Designing a minibinder against a DUF4268 domain protein

The target is a DUF4268 domain-containing protein from Verrucomicrobiota.

Target sequence: MKKVFPLVSERHKPARLVEQIKGEVKKYLKRERNKSLPDDHDYWGFNCRLGQESGSAKVCHEKEIGKSLDHALAEGWKAIYLEILVEPRKRRSK

Starting binder: DEDMSDEEIERYLRRLVRYFARDLEREYRRRGGISEREVDRLMNRYLDEFYDILEELVRDERRRERFLELFRREMERVIRELFRRA

A model of the two together, with the target as the first chain:
């Protein structure tokens, strides 16, 4: 997913918009994790970037997205760019 | 005790930073450079690995967050050093 989420709306407060984004992300990650893995892979990994816009987005872990959205809310961002790219991964050898 | 000490976590962190630096430099040399996307993908792979380690060995969420921040900062330092030397 590569998506811009506004935090300014005539209908909803920014805090509600952030909670809606969290829910959308949670559903997306769950759906992608439930897909069948290609052979010779162990799990679905996610390459995530988050920022005010695509050009300034920075790497984050998918488990950090919720806190990063809370930070964006506290900082008064007008929009959030969120990039979540799925890739199959192998666990590191023992 | 139940949790790893800060010193043990830092040693693991520094080892992963060294592996990240090795992999980053190897990709840079192989290709005569490295794209921002390729750097981001490598950072995400190492963040995922360190997150799993912290989740298994460190129960306190604030400690995990602190070490994740330190790890990201160290990887960013390695990236800046690579591009400064180029």
């Amino acid at each position: 997913m590569k998506k811009v989420f506004p935090l300014v709306s005539e209908r909803h407060k920014p805090a509600r918009l952030v909670e809606q984004i969290k829910g959308e992300v949670k559903k997306y990650l769950k759906r992608e994790r439930n897909k069948s893995l290609p052979d010779d892979h162990d799990y679905w990994g996610f390459n995530c970037r988050l920022g005010q816009e695509s050009g300034s987005a920075k790497v984050c872990h998918e488990k950090e997205i919720g806190k990063s959205l809370d930070h964006a809310l506290a900082e008064g961002w007008k929009a959030i760019y969120l990039e979540i790219l799925v890739e199959p991964r192998k666990r590191r050898s023992k | 005790d139940e949790d790893m000490s800060d010193e043990e976590i830092e040693r693991y962190l520094r080892r992963l930073v060294r592996y990240f630096a090795r992999d980053l430099e190897r990709e840079y040399r192989r290709r005569g450079g490295i794209s921002e996307r390729e750097v981001d993908r490598l950072m995400n792979r190492y963040l995922d690995e360190f997150y799993d380690i912290l989740e298994e060995l460190v129960r306190d969420e604030r400690r995990r967050e602190r070490f994740l921040e330190l790890f990201r900062r160290e990887m960013e330092r390695v990236i800046r050093e690579l591009f400064r030397r180029a």

All structures and binding outcomes here are computed predictions, not measurements.

Problem: What does N44S, in the binder's second helix, do to the starting design?

Solution: Predicted affinity rises, and this mutant becomes the running best. Asparagine rests against target N47 and hydrogen-bonds to the backbone of target C48. Serine keeps only the N47 contact, while binder L47 now reaches target C60. The smaller side chain may let the helix settle more comfortably.

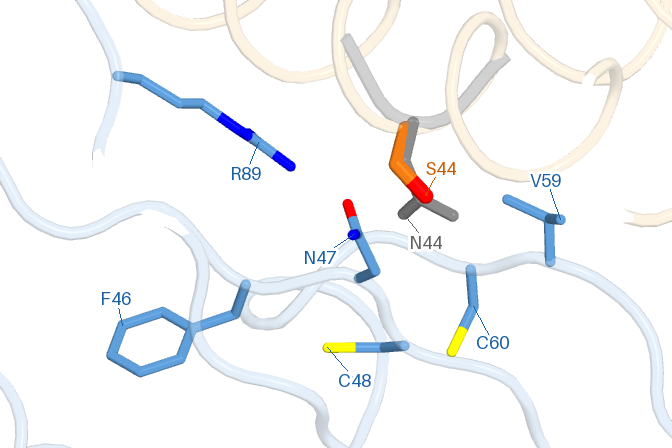
N44S near target N47, C48 and C60, with the old side chain gray, the new one orange and target residues blue. In every panel, a dashed line is a polar contact in that particular model; a bond that most other predictions lack is treated as absent in the text.

Problem: How does the running best respond to E49Q+Y51I in helix 2?

Solution: Predicted affinity falls sharply, and no reliable binding mode emerges. Binder E49 forms a salt bridge with target R92, and binder Y51 lies against target H61 and K63. Glutamine removes the charge and isoleucine the aromatic ring; either loss could be responsible.

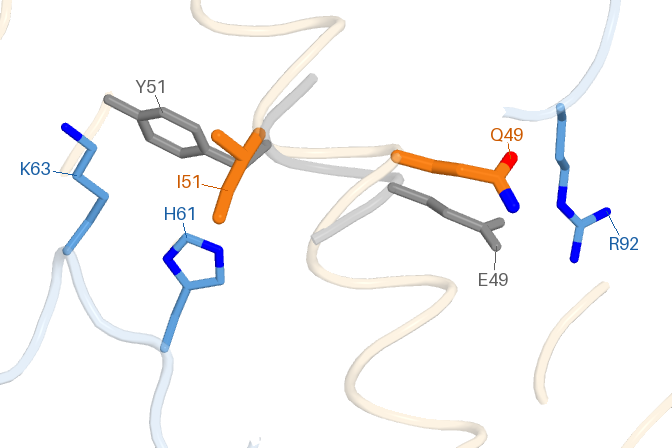
E49Q+Y51I laid onto the earlier pose, beside target H61, K63 and R92.

Problem: What follows from R45E+E49N+D52G in helix 2, together with L68N in helix 3?

Solution: The mutant is predicted to destabilize the complex greatly, leaving its placement uncertain. In the running best, binder R45, E49 and D52 pair with target E87, R92 and R91 respectively, and binder L68 touches target E64. Reversing or removing those charges plausibly costs the pairings, and glycine may weaken the helix.

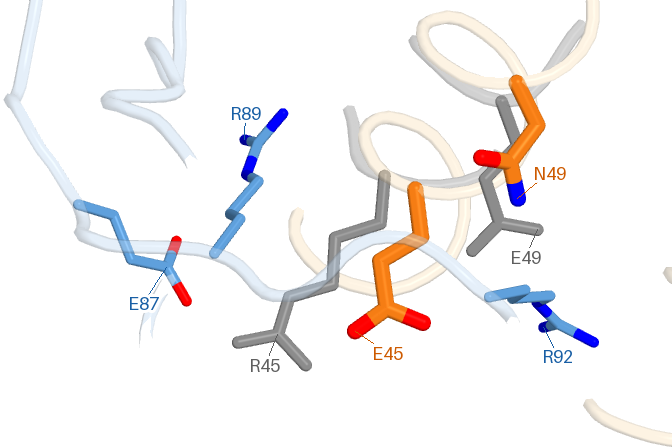
E49N and R45E laid onto the earlier pose, beside target E87, R89 and R92.

Problem: How does R45G+E69A, in helices 2 and 3, fare?

Solution: It is predicted to diminish binding severely. Binder R45 pairs with target E87 and lies along target R89 despite their like charges; glycine only grazes R89. Position 69 makes no lasting contact either way, so the lost arginine is the likelier cause, though it is not tested alone.

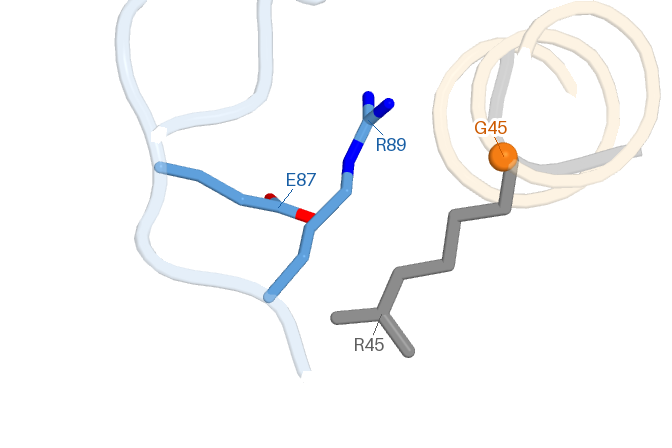
R45G beside target E87 and R89.

Problem: What about R37I+R45H+Y51W in helix 2, with E69K in helix 3?

Solution: Predicted affinity decreases steeply, and the binder cannot be placed with confidence. Isoleucine removes a positive charge near target K2, which might seem helpful. However, histidine may not reach target E87 as R45 does, and tryptophan may crowd target H61 and K63. The individual effects cannot be separated.

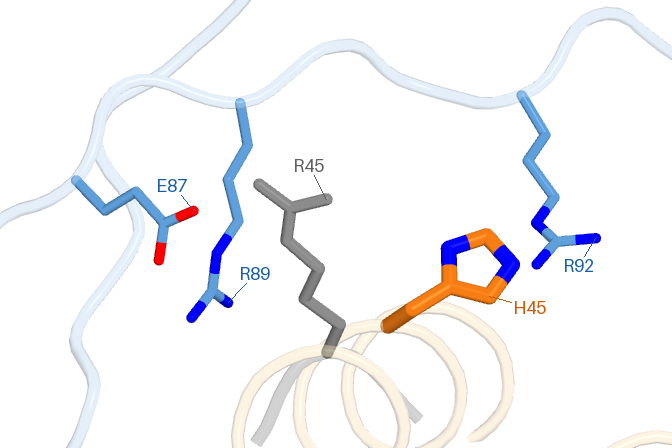
R45H laid onto the earlier pose, beside target E87, R89 and R92.

Problem: What is the effect of R41I+D48H, both in helix 2?

Solution: The pair is predicted to destabilize the complex substantially. Binder D48 hydrogen-bonds to target Y43 and H61 and forms a salt bridge with target R89. Histidine hydrogen-bonds to target E62 and R89 instead, giving up the salt bridge and the Y43 bond. Position 41 loses only a faint touch on target N47, which suggests that the aspartate matters more.

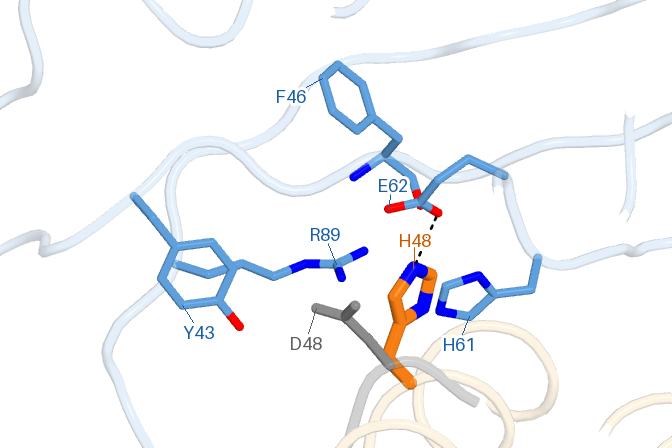
D48H among target Y43, H61, E62 and R89.

Problem: How does F20Y in helix 1, combined with D48E, compare with the running best?

Solution: Predicted affinity falls a long way. Glutamate retains the bonds to target Y43 and R89 but loses target H61, and binder D52 parts from target R91. Position 48 may therefore need aspartate's length as well as its charge. Neither residue at position 20 has a steady target contact, although an effect on the binder's fold remains possible.

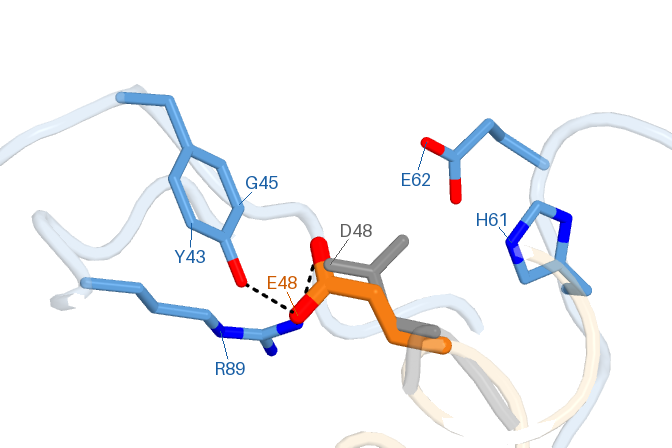
D48E among target Y43, H61, E62 and R89.

Problem: What happens with Y19E+R37E+D40E+E69R, spread over all three helices?

Solution: This mutant is predicted to diminish binding greatly. Binder E19 gains a salt bridge with target R92, and E40 preserves aspartate's contacts with target R49 and V59, while E37 and R69 engage nothing steadily. However, binder M43, S44 and L47 lose their packing on target V59, N47 and C60. A new charge pair apparently cannot offset a looser fit along helix 2.

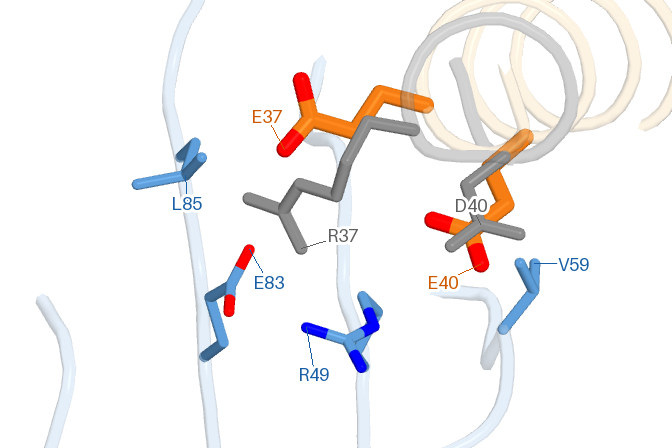
D40E and R37E near target R49, V59 and E83.

Problem: Where does E49D+R72V, in helices 2 and 3, leave the design?

Solution: Predicted affinity decreases. Aspartate at 49 still pairs with target R92, but valine at 72 gives up arginine's salt bridge with target E64 and merely brushes target V59. Losing a polar partner for E64 is a plausible cause, though binder D52 also loses target R91.

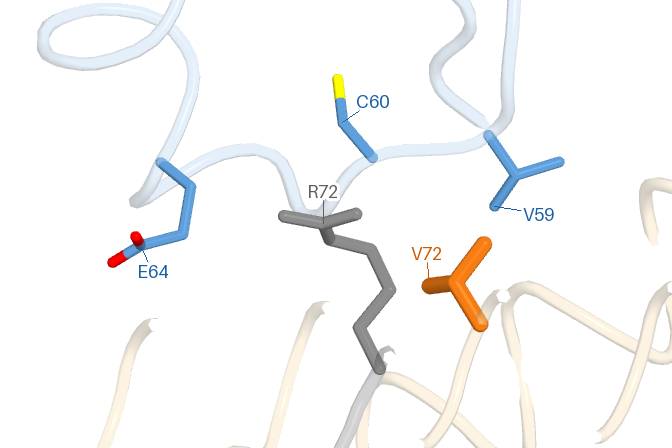
R72V near target V59, C60 and E64.

Problem: What do E55D+L68I, in helices 2 and 3, bring?

Solution: They are predicted to boost binding, and both enter the running best. Binder E55 has no steady partner, whereas the shorter aspartate forms a salt bridge with target K63. Isoleucine touches target E64 more lightly than leucine, and binder Y51 now packs against and hydrogen-bonds to E64. These gains may outweigh the packing lost at target V59 and C60, but neither replacement can be credited alone.

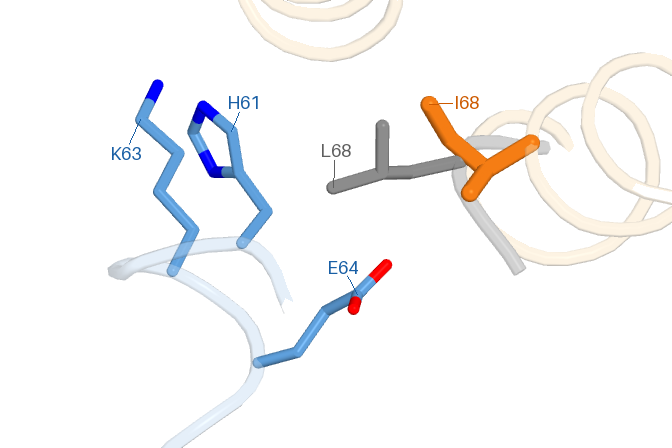
L68I near target H61, K63 and E64.

Problem: What comes of D55N+I68Q at those same positions?

Solution: Predicted affinity falls drastically, with no dependable model of the complex. Asparagine resembles aspartate in shape but cannot form its salt bridge with target K63. Glutamine puts a polar group at binder position 68, which may need a hydrophobic side chain to support helix 3.

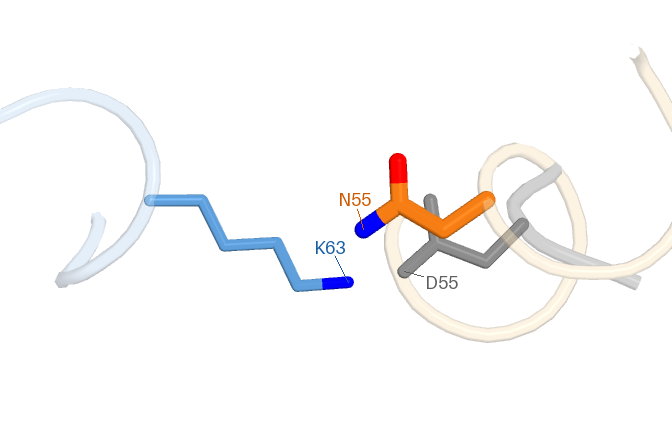
D55N laid onto the earlier pose, beside target K63.

Problem: How does Y19E+S44Q+R45Q+L47E, in helices 1 and 2, turn out?

Solution: It is predicted to destabilize the complex markedly. New bonds do form: binder E19 with target R92, Q44 with target N47 and R89, and Q45 with the backbone of target K90. Binder E47 scarcely reaches target H61. The binder shifts, however, and its R37 loses a salt bridge with target E83. The larger residue at 44 or the charge at 47 may disturb the seating of helix 2.

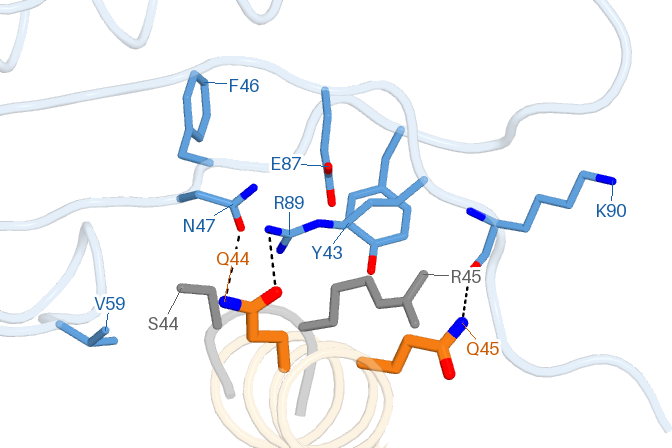
S44Q and R45Q near target N47, R89 and K90.

Problem: What does R72W do on its own in helix 3?

Solution: Predicted affinity falls. Arginine forms a salt bridge with target E64 and a hydrogen bond to the backbone of target V59. Tryptophan packs on both and hydrogen-bonds to E64, but binder E49 and E61 lose their salt bridges with target R92 and K67. The bulky ring may nudge the binder out of alignment.

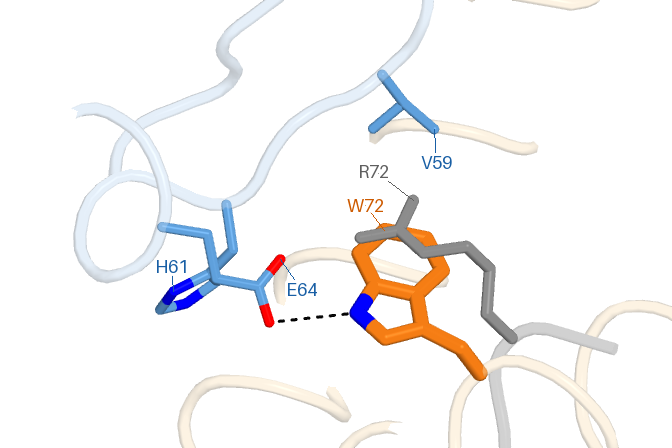
R72W beside target V59, H61 and E64.

Problem: What results from R37L+D40E+R41M+R72L, in helices 2 and 3?

Solution: The mutant is predicted to diminish binding heavily. Binder R37, R41 and R72 pair with target E83, E87 and E64 respectively, and their hydrophobic successors make faint contacts at most. Binder E40 still holds target R49 and V59. The target's exposed glutamates probably need polar partners.

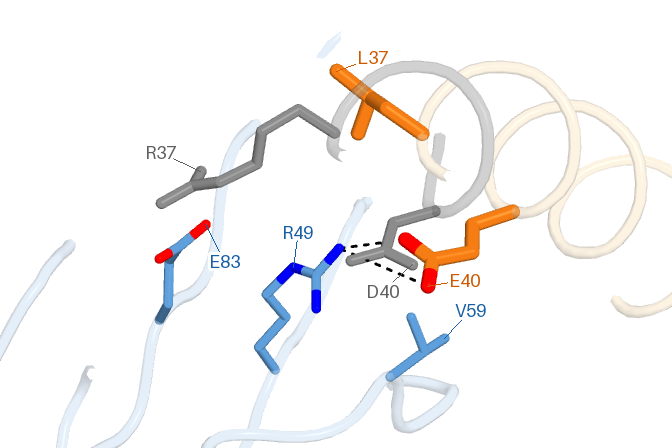
D40E and R37L near target R49, V59 and E83.

Problem: What is the outcome of Y19E+Y51H+R72H+V78A, across all three helices?

Solution: This combination is predicted to stabilize the complex, and it becomes the running best. Binder E19 turns packing on target R92 into a salt bridge. H51 keeps tyrosine's contacts with target H61, K63 and E64, while H72 trades arginine's salt bridge with E64 for a hydrogen bond and packing. Position 78 stays off the interface. Binder M43 regains target V59, and S44 hydrogen-bonds to target R89 and the F46 backbone. Compact polar rings may fit well here, but credit is shared, especially as Y19E also appears in mutants that fare poorly.

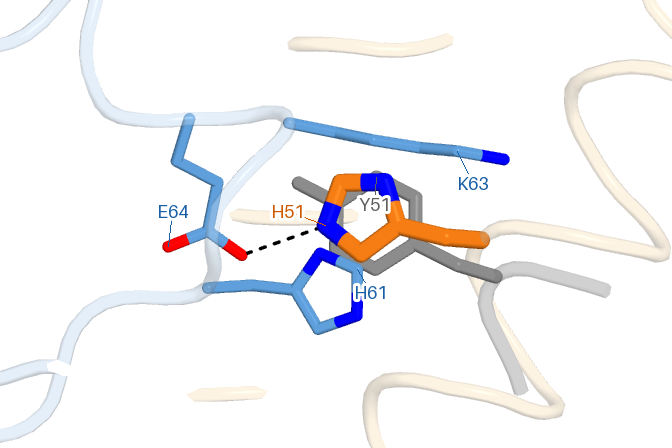
Y51H beside target H61, K63 and E64.

Problem: How does L16V+R37D+D40H+R41E, in helices 1 and 2, perform?

Solution: Predicted affinity decreases. Binder D37 loses arginine's bridge to target E83, H40 touches target R49 and V59 without aspartate's salt bridge, and E41 puts a negative charge beside target E87. V16 gives up only a glancing contact with target R92. Mismatched charges are the likely explanation.

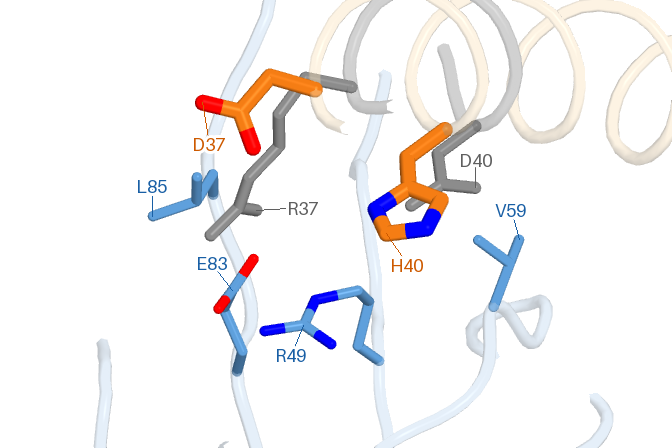
D40H and R37D near target R49, V59 and E83.

Problem: What happens with R45L+Y46H+H51R in helix 2, plus I68V in helix 3?

Solution: Predicted affinity falls steeply, and no trustworthy binding mode is found. Binder R45 and Y46 pack on target R89 and R92, while H51 and I68 both meet target E64. Smaller side chains at 45, 46 and 68 may weaken that packing, and arginine at 51 could repel target K63.

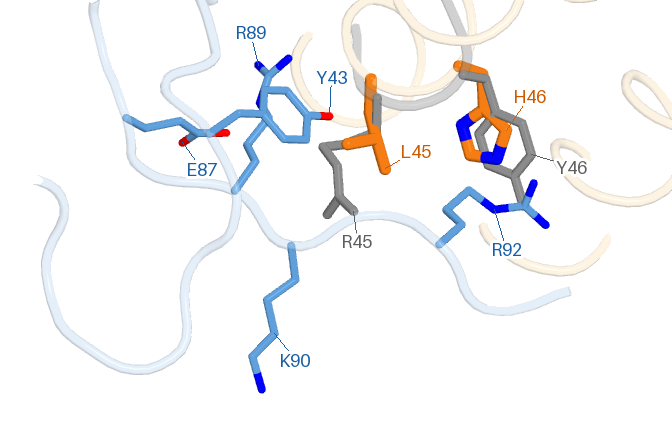
R45L and Y46H laid onto the earlier pose, near target E87, R89 and R92.

The best design overall carries Y19E+N44S+Y51H+E55D+L68I+R72H+V78A. Its predicted affinity is far above that of the starting binder, and its interface is modelled with confidence.

Final binder: DEDMSDEEIERYLRRLVREFARDLEREYRRRGGISEREVDRLMSRYLDEFHDILDELVRDERRRERFIELFHREMERAIRELFRRA

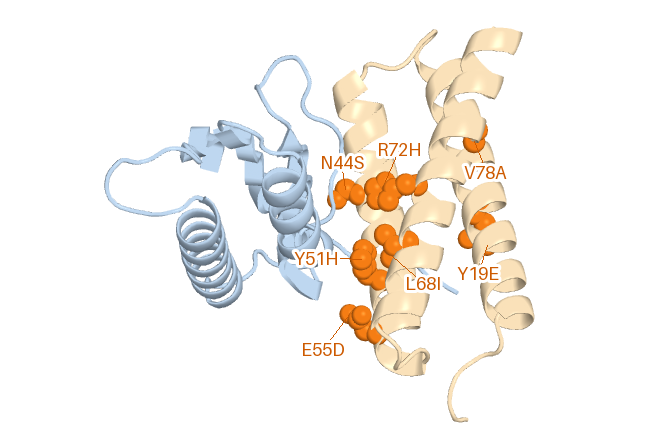
The final complex, with the target pale blue, the binder pale orange and side chains that differ from the start as orange spheres.

The predictions favor a binder whose second helix matches the target's charges. Acidic binder residues meet target R49 (D40), R89 (D48), R92 (E19 and E49) and K63 (D52 and D55), while E65 in helix 3 meets target K67. Binder R37 and R41 answer target E83 and E87. Aspartate seems especially suited to position 48, where it also bonds to target Y43 and H61.

Fit appears to matter too. The models favor a small serine at binder position 44, modest polar rings at 51 and 72 facing target E64, and hydrophobic residues at 43, 47 and 68 against target V59, H61 and E64. Binder R45 and Y46 lie along target R89 and R92; every mutant replacing R45 fares much worse, though always alongside other replacements.

The predictions argue against neutralizing or reversing paired charges, putting glycine in helix 2, and placing tryptophan or purely hydrophobic side chains at 72. Since most replacements come in groups, the evidence is firmest for serine at 44 and against tryptophan at 72.